How does a small helical protein hold on to a surface made mostly of β-strands, where greasy side chains lie among hydroxyl groups, charges and exposed backbone? Burying the greasy parts is generally favorable, but each polar group taken away from water needs another partner. That is the problem posed by our target, holo-[acyl-carrier-protein] synthase from Eubacteriales.

Here is the target: MSELRGIGLDICGIARMAQQLDNTHFLQRILTKEEIAYLRSRGASAADTLAGLYAAKEAVVKALGCGIAFPLTEIAISHTAHGQPTAALSGEAALRYPGHLLLTITHDAGVAAASALYLE

And here is our starting minibinder, 90 residues long: SKKSEEEEEKLLEKIKELFKEQLPDTFEDIESPEQILVVGLVFKAQYKQVSGNKFLRKIILALAKLFFKKAAEKFGLDEESFEEFMKLMQ

Predicted complex (target, then binder):
Amino acid sequence: MSELRGIGLDICGIARMAQQLDNTHFLQRILTKEEIAYLRSRGASAADTLAGLYAAKEAVVKALGCGIAFPLTEIAISHTAHGQPTAALSGEAALRYPGHLLLTITHDAGVAAASALYLE
Amino acid sequence: SKKSEEEEEKLLEKIKELFKEQLPDTFEDIESPEQILVVGLVFKAQYKQVSGNKFLRKIILALAKLFFKKAAEKFGLDEESFEEFMKLMQ
Repeated sequence: MSELRGIGLDICGIARMAQQLDNTHFLQRILTKEEIAYLRSRGASAADTLAGLYAAKEAVVKALGCGIAFPLTEIAISHTAHGQPTAALSGEAALRYPGHLLLTITHDAGVAAASALYLE
Repeated sequence: SKKSEEEEEKLLEKIKELFKEQLPDTFEDIESPEQILVVGLVFKAQYKQVSGNKFLRKIILALAKLFFKKAAEKFGLDEESFEEFMKLMQ
């Protein structure tokens, strides 16, 4: 049975992320190509979406306990058919952390908050 | 069994302590009790989405309550209002 190995929490200001929506270098440093395409599809929700993606990746890093050991692009955030966020690892991160992640994201009060659980 | 329950409670306390060591960095940029409340809400949402693992659900619920309590303290609620707030968050 899977055991909880780590938990991470991050909270990210939506207004701060709104200022980054046209910062191509910032976006490419933290988001996959698929995530950038998703972000661009969000229209008026783009700032909320970016804040959620950023908070989710930071929460995953904290849940793994790895600091800045690999690029944030090795953490891919996607969604199920029902809209539930999921996190998947690739590259060196996937080799080092073979367990699985459970991810939750909430937006309110001008922030996105994310909680990540790492299970092995 | 009784031994298994004792092991689960010890692990729960260790996870709570480990997570509290993260909190100073997490809260460095959080200034309002509403934002602390959102943290409690993300754990409550996670609790609703996780099933089949009663120990994991206990941890998630304990974290949600921890942040609801921190938000209530930052709101400066008196004892009666604090109790009402905590009931509402359940």

All the structures are models, and it is calculation, not experiment, that says whether a change helps, harms or leaves binding alone.

Three binder helices and a loop face the target. Each candidate is made from the best design so far, which we call the parent, and is compared with it. I will always label target residues as such; the others are the binder's.

We begin in helix 3 with L63M, at a leucine that only grazes target I7. Predicted binding is unchanged, so the parent stays. Methionine finds no lasting contact, which suggests that this light touch contributes little.

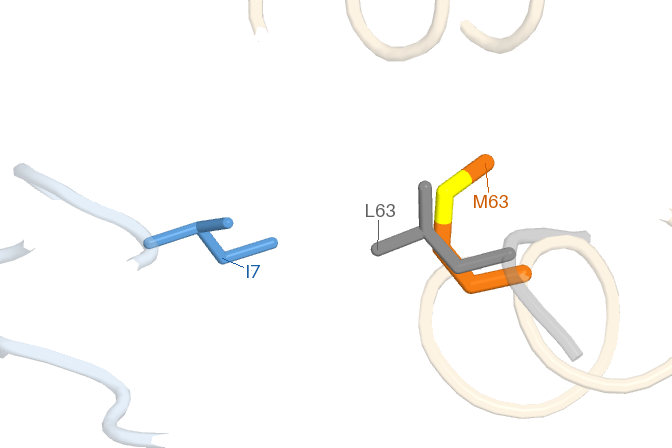
L63M beside target I7, with the old side chain in gray, the new one in orange and target residues in blue. Each close-up shows one of several predicted models, with close polar atoms joined by dashes; the discussion ignores those that don't recur across predictions.

In helix 1, I15V shortens an isoleucine that has no stable contact with the target. The calculation has no preference. Valine brushes target I7, apparently too lightly to matter.

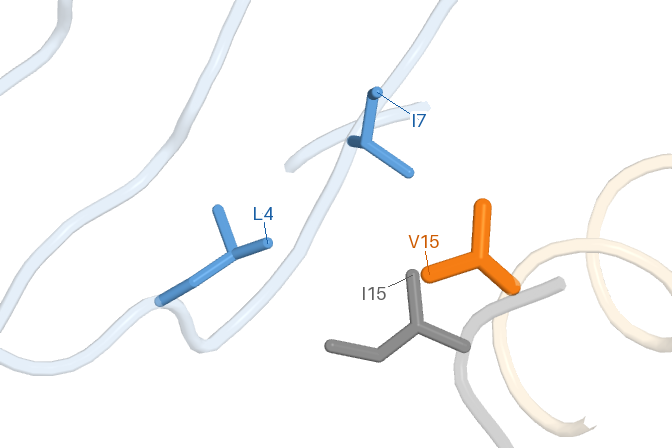
I15V with target L4 and I7.

F67Y adds a hydroxyl to a helix 3 ring that just reaches target L9. Predicted affinity holds level. Tyrosine rests against target L9, while contacts elsewhere come and go, perhaps cancelling out.

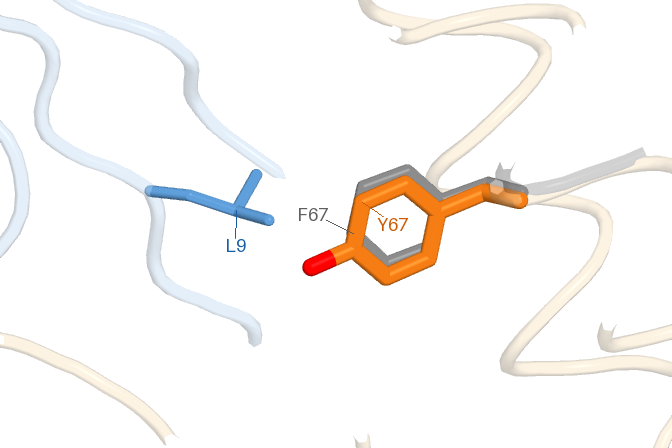
F67Y near target L9.

F67K replaces that same ring, at the fringe of target L9, with a flexible, charged chain. The candidate ties with the parent by the score. Lysine also lies against target L9, presumably through its methylene groups, so an aromatic ring seems dispensable.

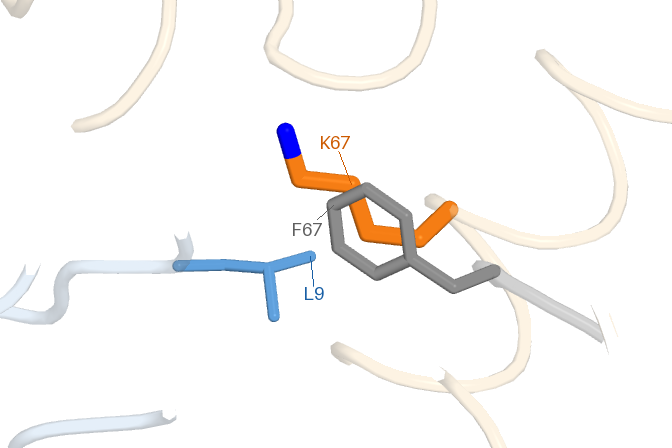
F67K near target L9.

In helix 2, V39L enlarges a valine that sits on target L9 and I11. There is neither a predicted gain nor a loss. Leucine keeps both partners, so this hydrophobic patch seems to accept an extra carbon without rewarding it.

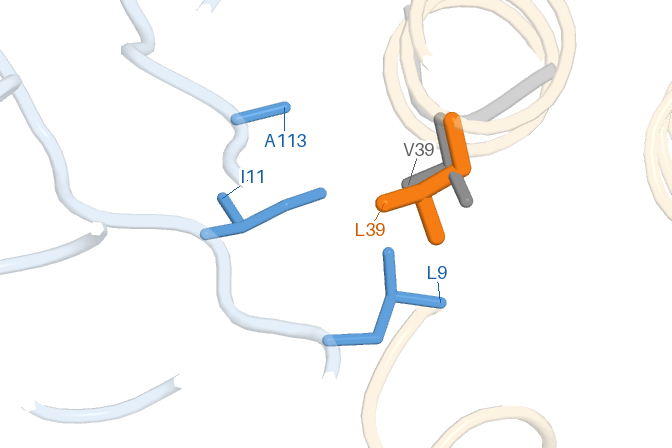
V39L with target L9, I11 and A113.

F67Q puts a neutral amide where phenylalanine skims target L9. Predicted affinity decreases, and we keep phenylalanine. Glutamine makes no persistent target contact. Unlike tyrosine or lysine, it may offer too little hydrocarbon to settle against that leucine.

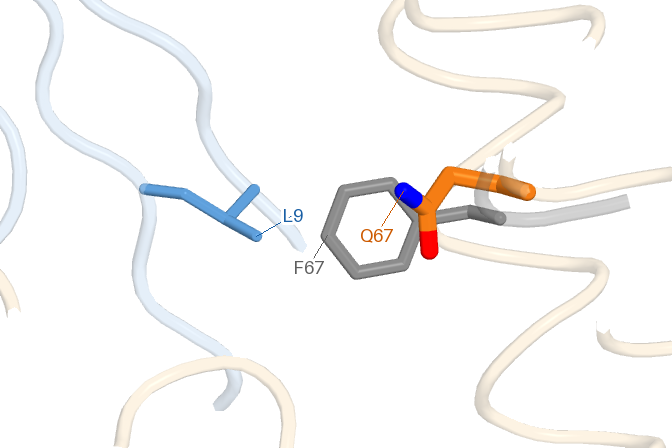
F67Q near target L9.

F43L takes away a helix 2 ring that covers target L9 and S115. Predicted binding is about the same. Leucine retains target L9 but lets go of the serine; new contacts elsewhere, including F27 against target L9, may compensate.

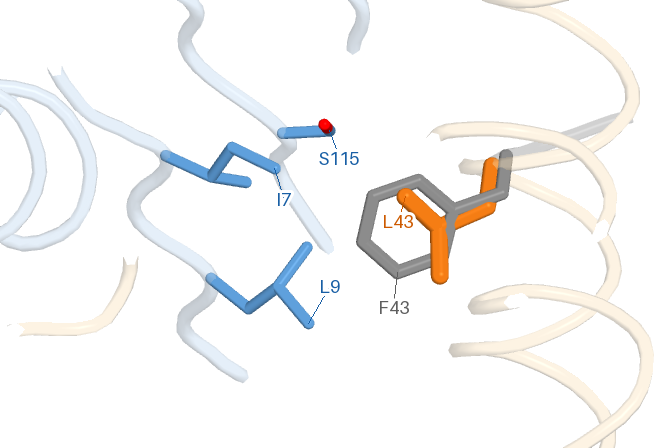
F43L with target I7, L9 and S115.

L63K brings a positive charge to the position that lightly touches target I7. The result is a large predicted loss, and the change is dropped. The complex cannot be modelled reliably, so we have no new contacts to inspect. One possibility is that, in this parent, the ammonium group loses water without finding partners.

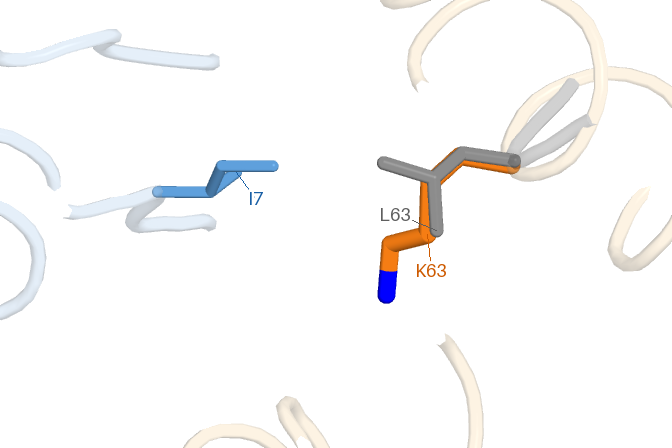
L63K beside target I7.

V38G removes a helix 2 side chain that rests on target D108 and V111. This candidate is far inferior by the score, and no dependable binding arrangement emerges. Glycine probably costs twice, giving up the packing and making the helix more flexible.

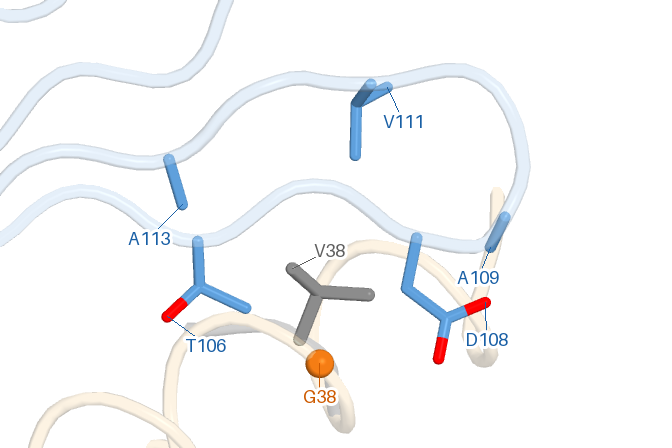
V38G with target T106, D108, A109, V111 and A113.

One turn along, V42E changes a valine nestled among target T104, I105, T106, A113, A114 and S115. Predicted binding is sharply reduced, so valine remains. The binder's placement becomes uncertain; a longer, charged side chain likely cannot fit this snug site or stay hydrated there.

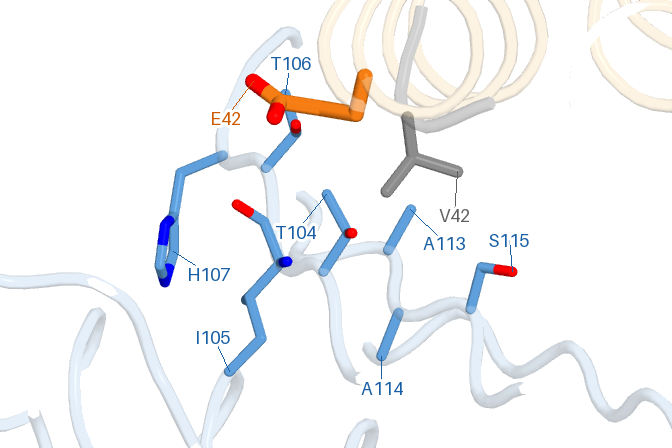
V42E with target T104 through H107 and A113 through S115.

Q35N shortens a helix 2 glutamine that leans on target V111. The calculation rates the two designs alike. Asparagine only brushes target I11 and V111, suggesting that close packing here is optional.

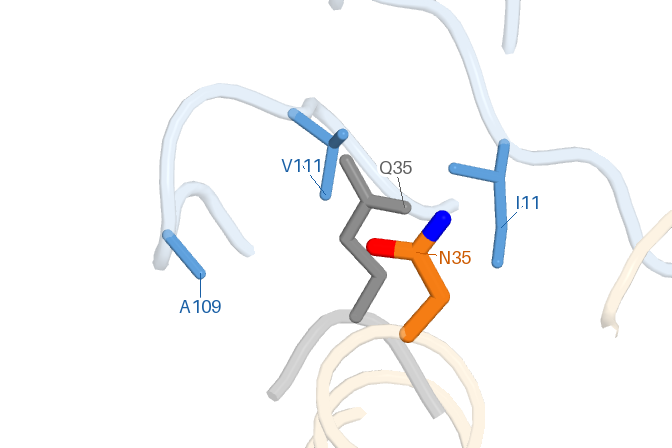
Q35N with target I11, A109 and V111.

A71M lengthens a helix 3 alanine that makes no sustained target contact. Predicted affinity increases greatly, and this candidate becomes the parent. Methionine has no lasting target contact either, but the contacts of helix 2 shift. V38 meets target T106, A45 meets target T104, and V42 trades its packing on target T104 for a backbone hydrogen bond. Meanwhile F43 leaves target S115, and Q46 loses its bond to target T104. Methionine may alter how the binder's own helices fit together, but the contacts alone do not explain so large an effect.

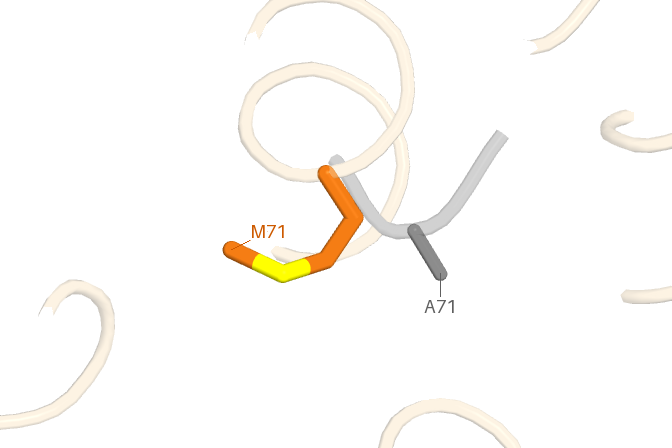
A71M, with no target residue close enough to be drawn.

With M71 in place, L63V trims the leucine that grazes target I7. Predicted binding is unchanged, and leucine stays. Valine makes the same faint contact, and some rearranged helix 1 contacts bring no net benefit. The size of a hydrophobic residue here seems to matter little.

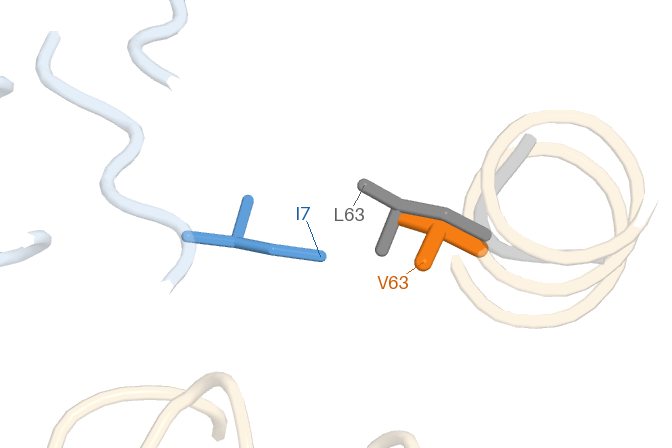
L63V beside target I7.

Q46P replaces a helix 2 glutamine that lies against target T104, S115 and L117 and hydrogen-bonds to both the side chain and backbone of that serine. The change is disfavored by the calculation. Proline scarcely reaches those residues and cannot reproduce the bonds. Lacking a backbone NH, it may also distort the helix.

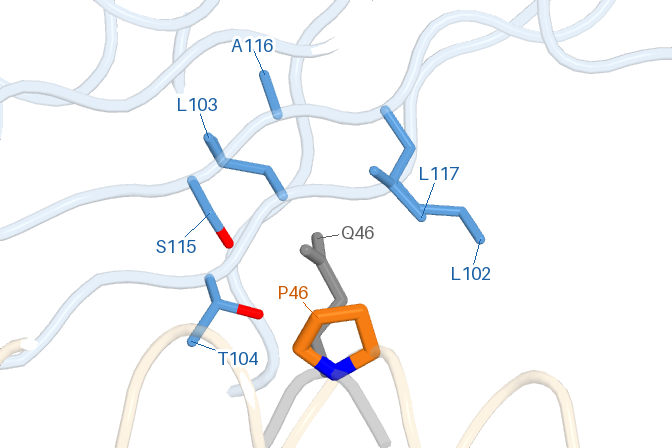
Q46P with target L102 through T104 and S115 through L117.

Further along helix 2, Q49N shortens a glutamine that hydrogen-bonds to the backbone of target L103. Predicted affinity stays where it is. Asparagine loses the bond and merely skims target L103 and T104. Q46 shifts its backbone partner from target S115 to target L102, so this polar network appears able to adjust.

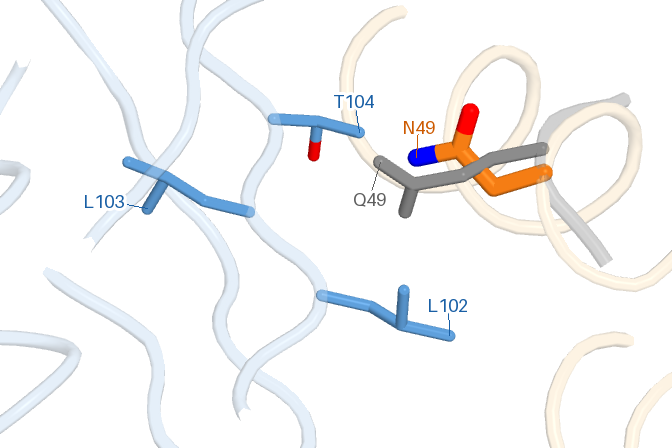
Q49N with target L102, L103 and T104.

Now L63K is made in the M71 parent, where leucine still only brushes target I7. We get a predicted gain, and a new parent. Lysine lies along target I7 and hydrogen-bonds to target S115 and to the backbones of target G8 and A116. Elsewhere, D29 in the loop gains a salt bridge to target R16. Lysine plausibly suits this mixed site, with hydrocarbon for the isoleucine and an ammonium tip for the oxygens. Recall that the same change is strongly disfavored alongside A71. The two lysine candidates differ only at position 71, so M71 may support a geometry in which the charge reaches its partners.

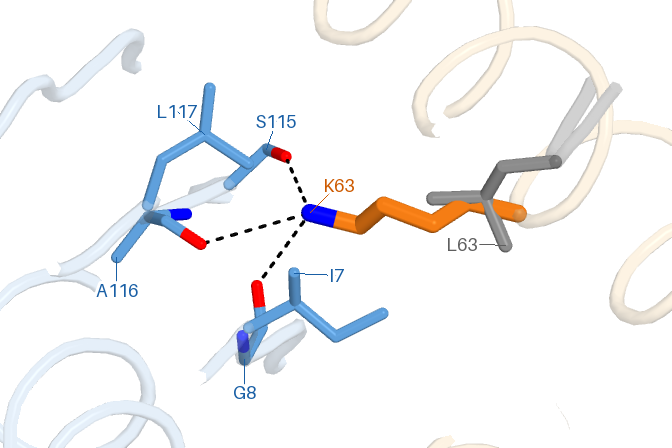
L63K with target I7, G8, S115, A116 and L117.

In the parent carrying K63 and M71, F43L replaces the ring resting on target L9 and S115. The candidate is comparable by the score, and phenylalanine stays. Leucine keeps just a faint touch on target S115, while Q22 gains a bond to the backbone of target K62, possibly offsetting the lost packing.

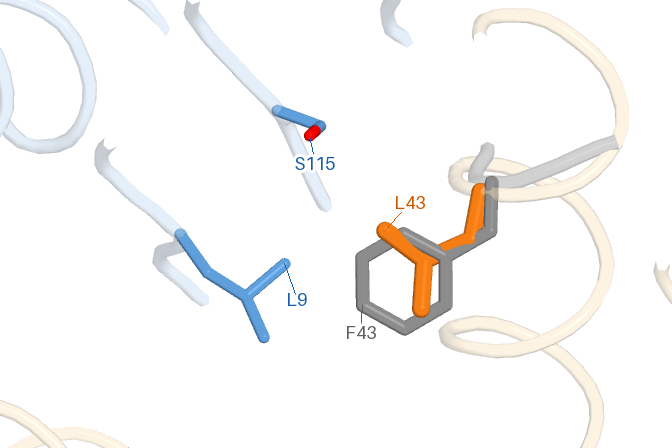
F43L with target L9 and S115.

The best design overall is therefore L63K/A71M, far superior to the start by the score and with a confidently predicted interface.

Its sequence is: SKKSEEEEEKLLEKIKELFKEQLPDTFEDIESPEQILVVGLVFKAQYKQVSGNKFLRKIILAKAKLFFKKMAEKFGLDEESFEEFMKLMQ

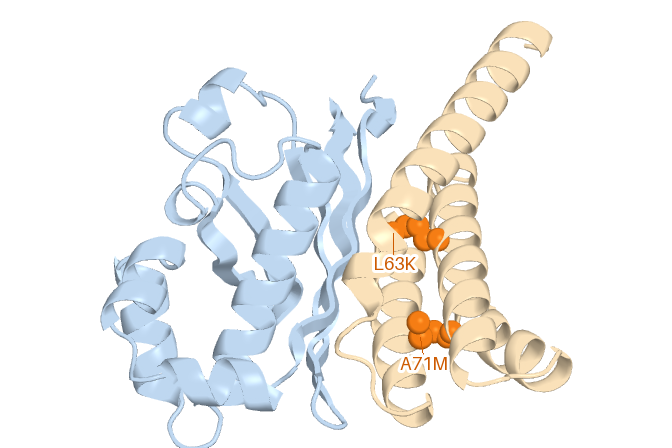
The whole final complex, with the target in pale blue, the binder in pale orange and the L63K/A71M side chains as orange spheres.

So what does this target want? The predictions favor hydrophobic cover over its strands: I15, F19, V39 and F43 across target I7, L9 and I11, and F55, L56, I59 and I60 across target L4, L117 and L119. On helix 2, they favor compact nonpolar side chains at 38 and 42, with a hydrogen-bonding glutamine at 46. On helix 3, they favor methionine at 71 and, in its company, lysine at 63 to reach the target's backbone. Position 67 appears to need enough hydrocarbon to meet target L9, while 15, 35, 39, 43 and 49 tolerate the conservative changes tried.

The calculations argue against glycine at 38, glutamate at 42, proline at 46, glutamine at 67, and lysine at 63 without M71. On this surface, a charge tucked into the interface seems to be favored only when the rest of the binder delivers it to polar partners.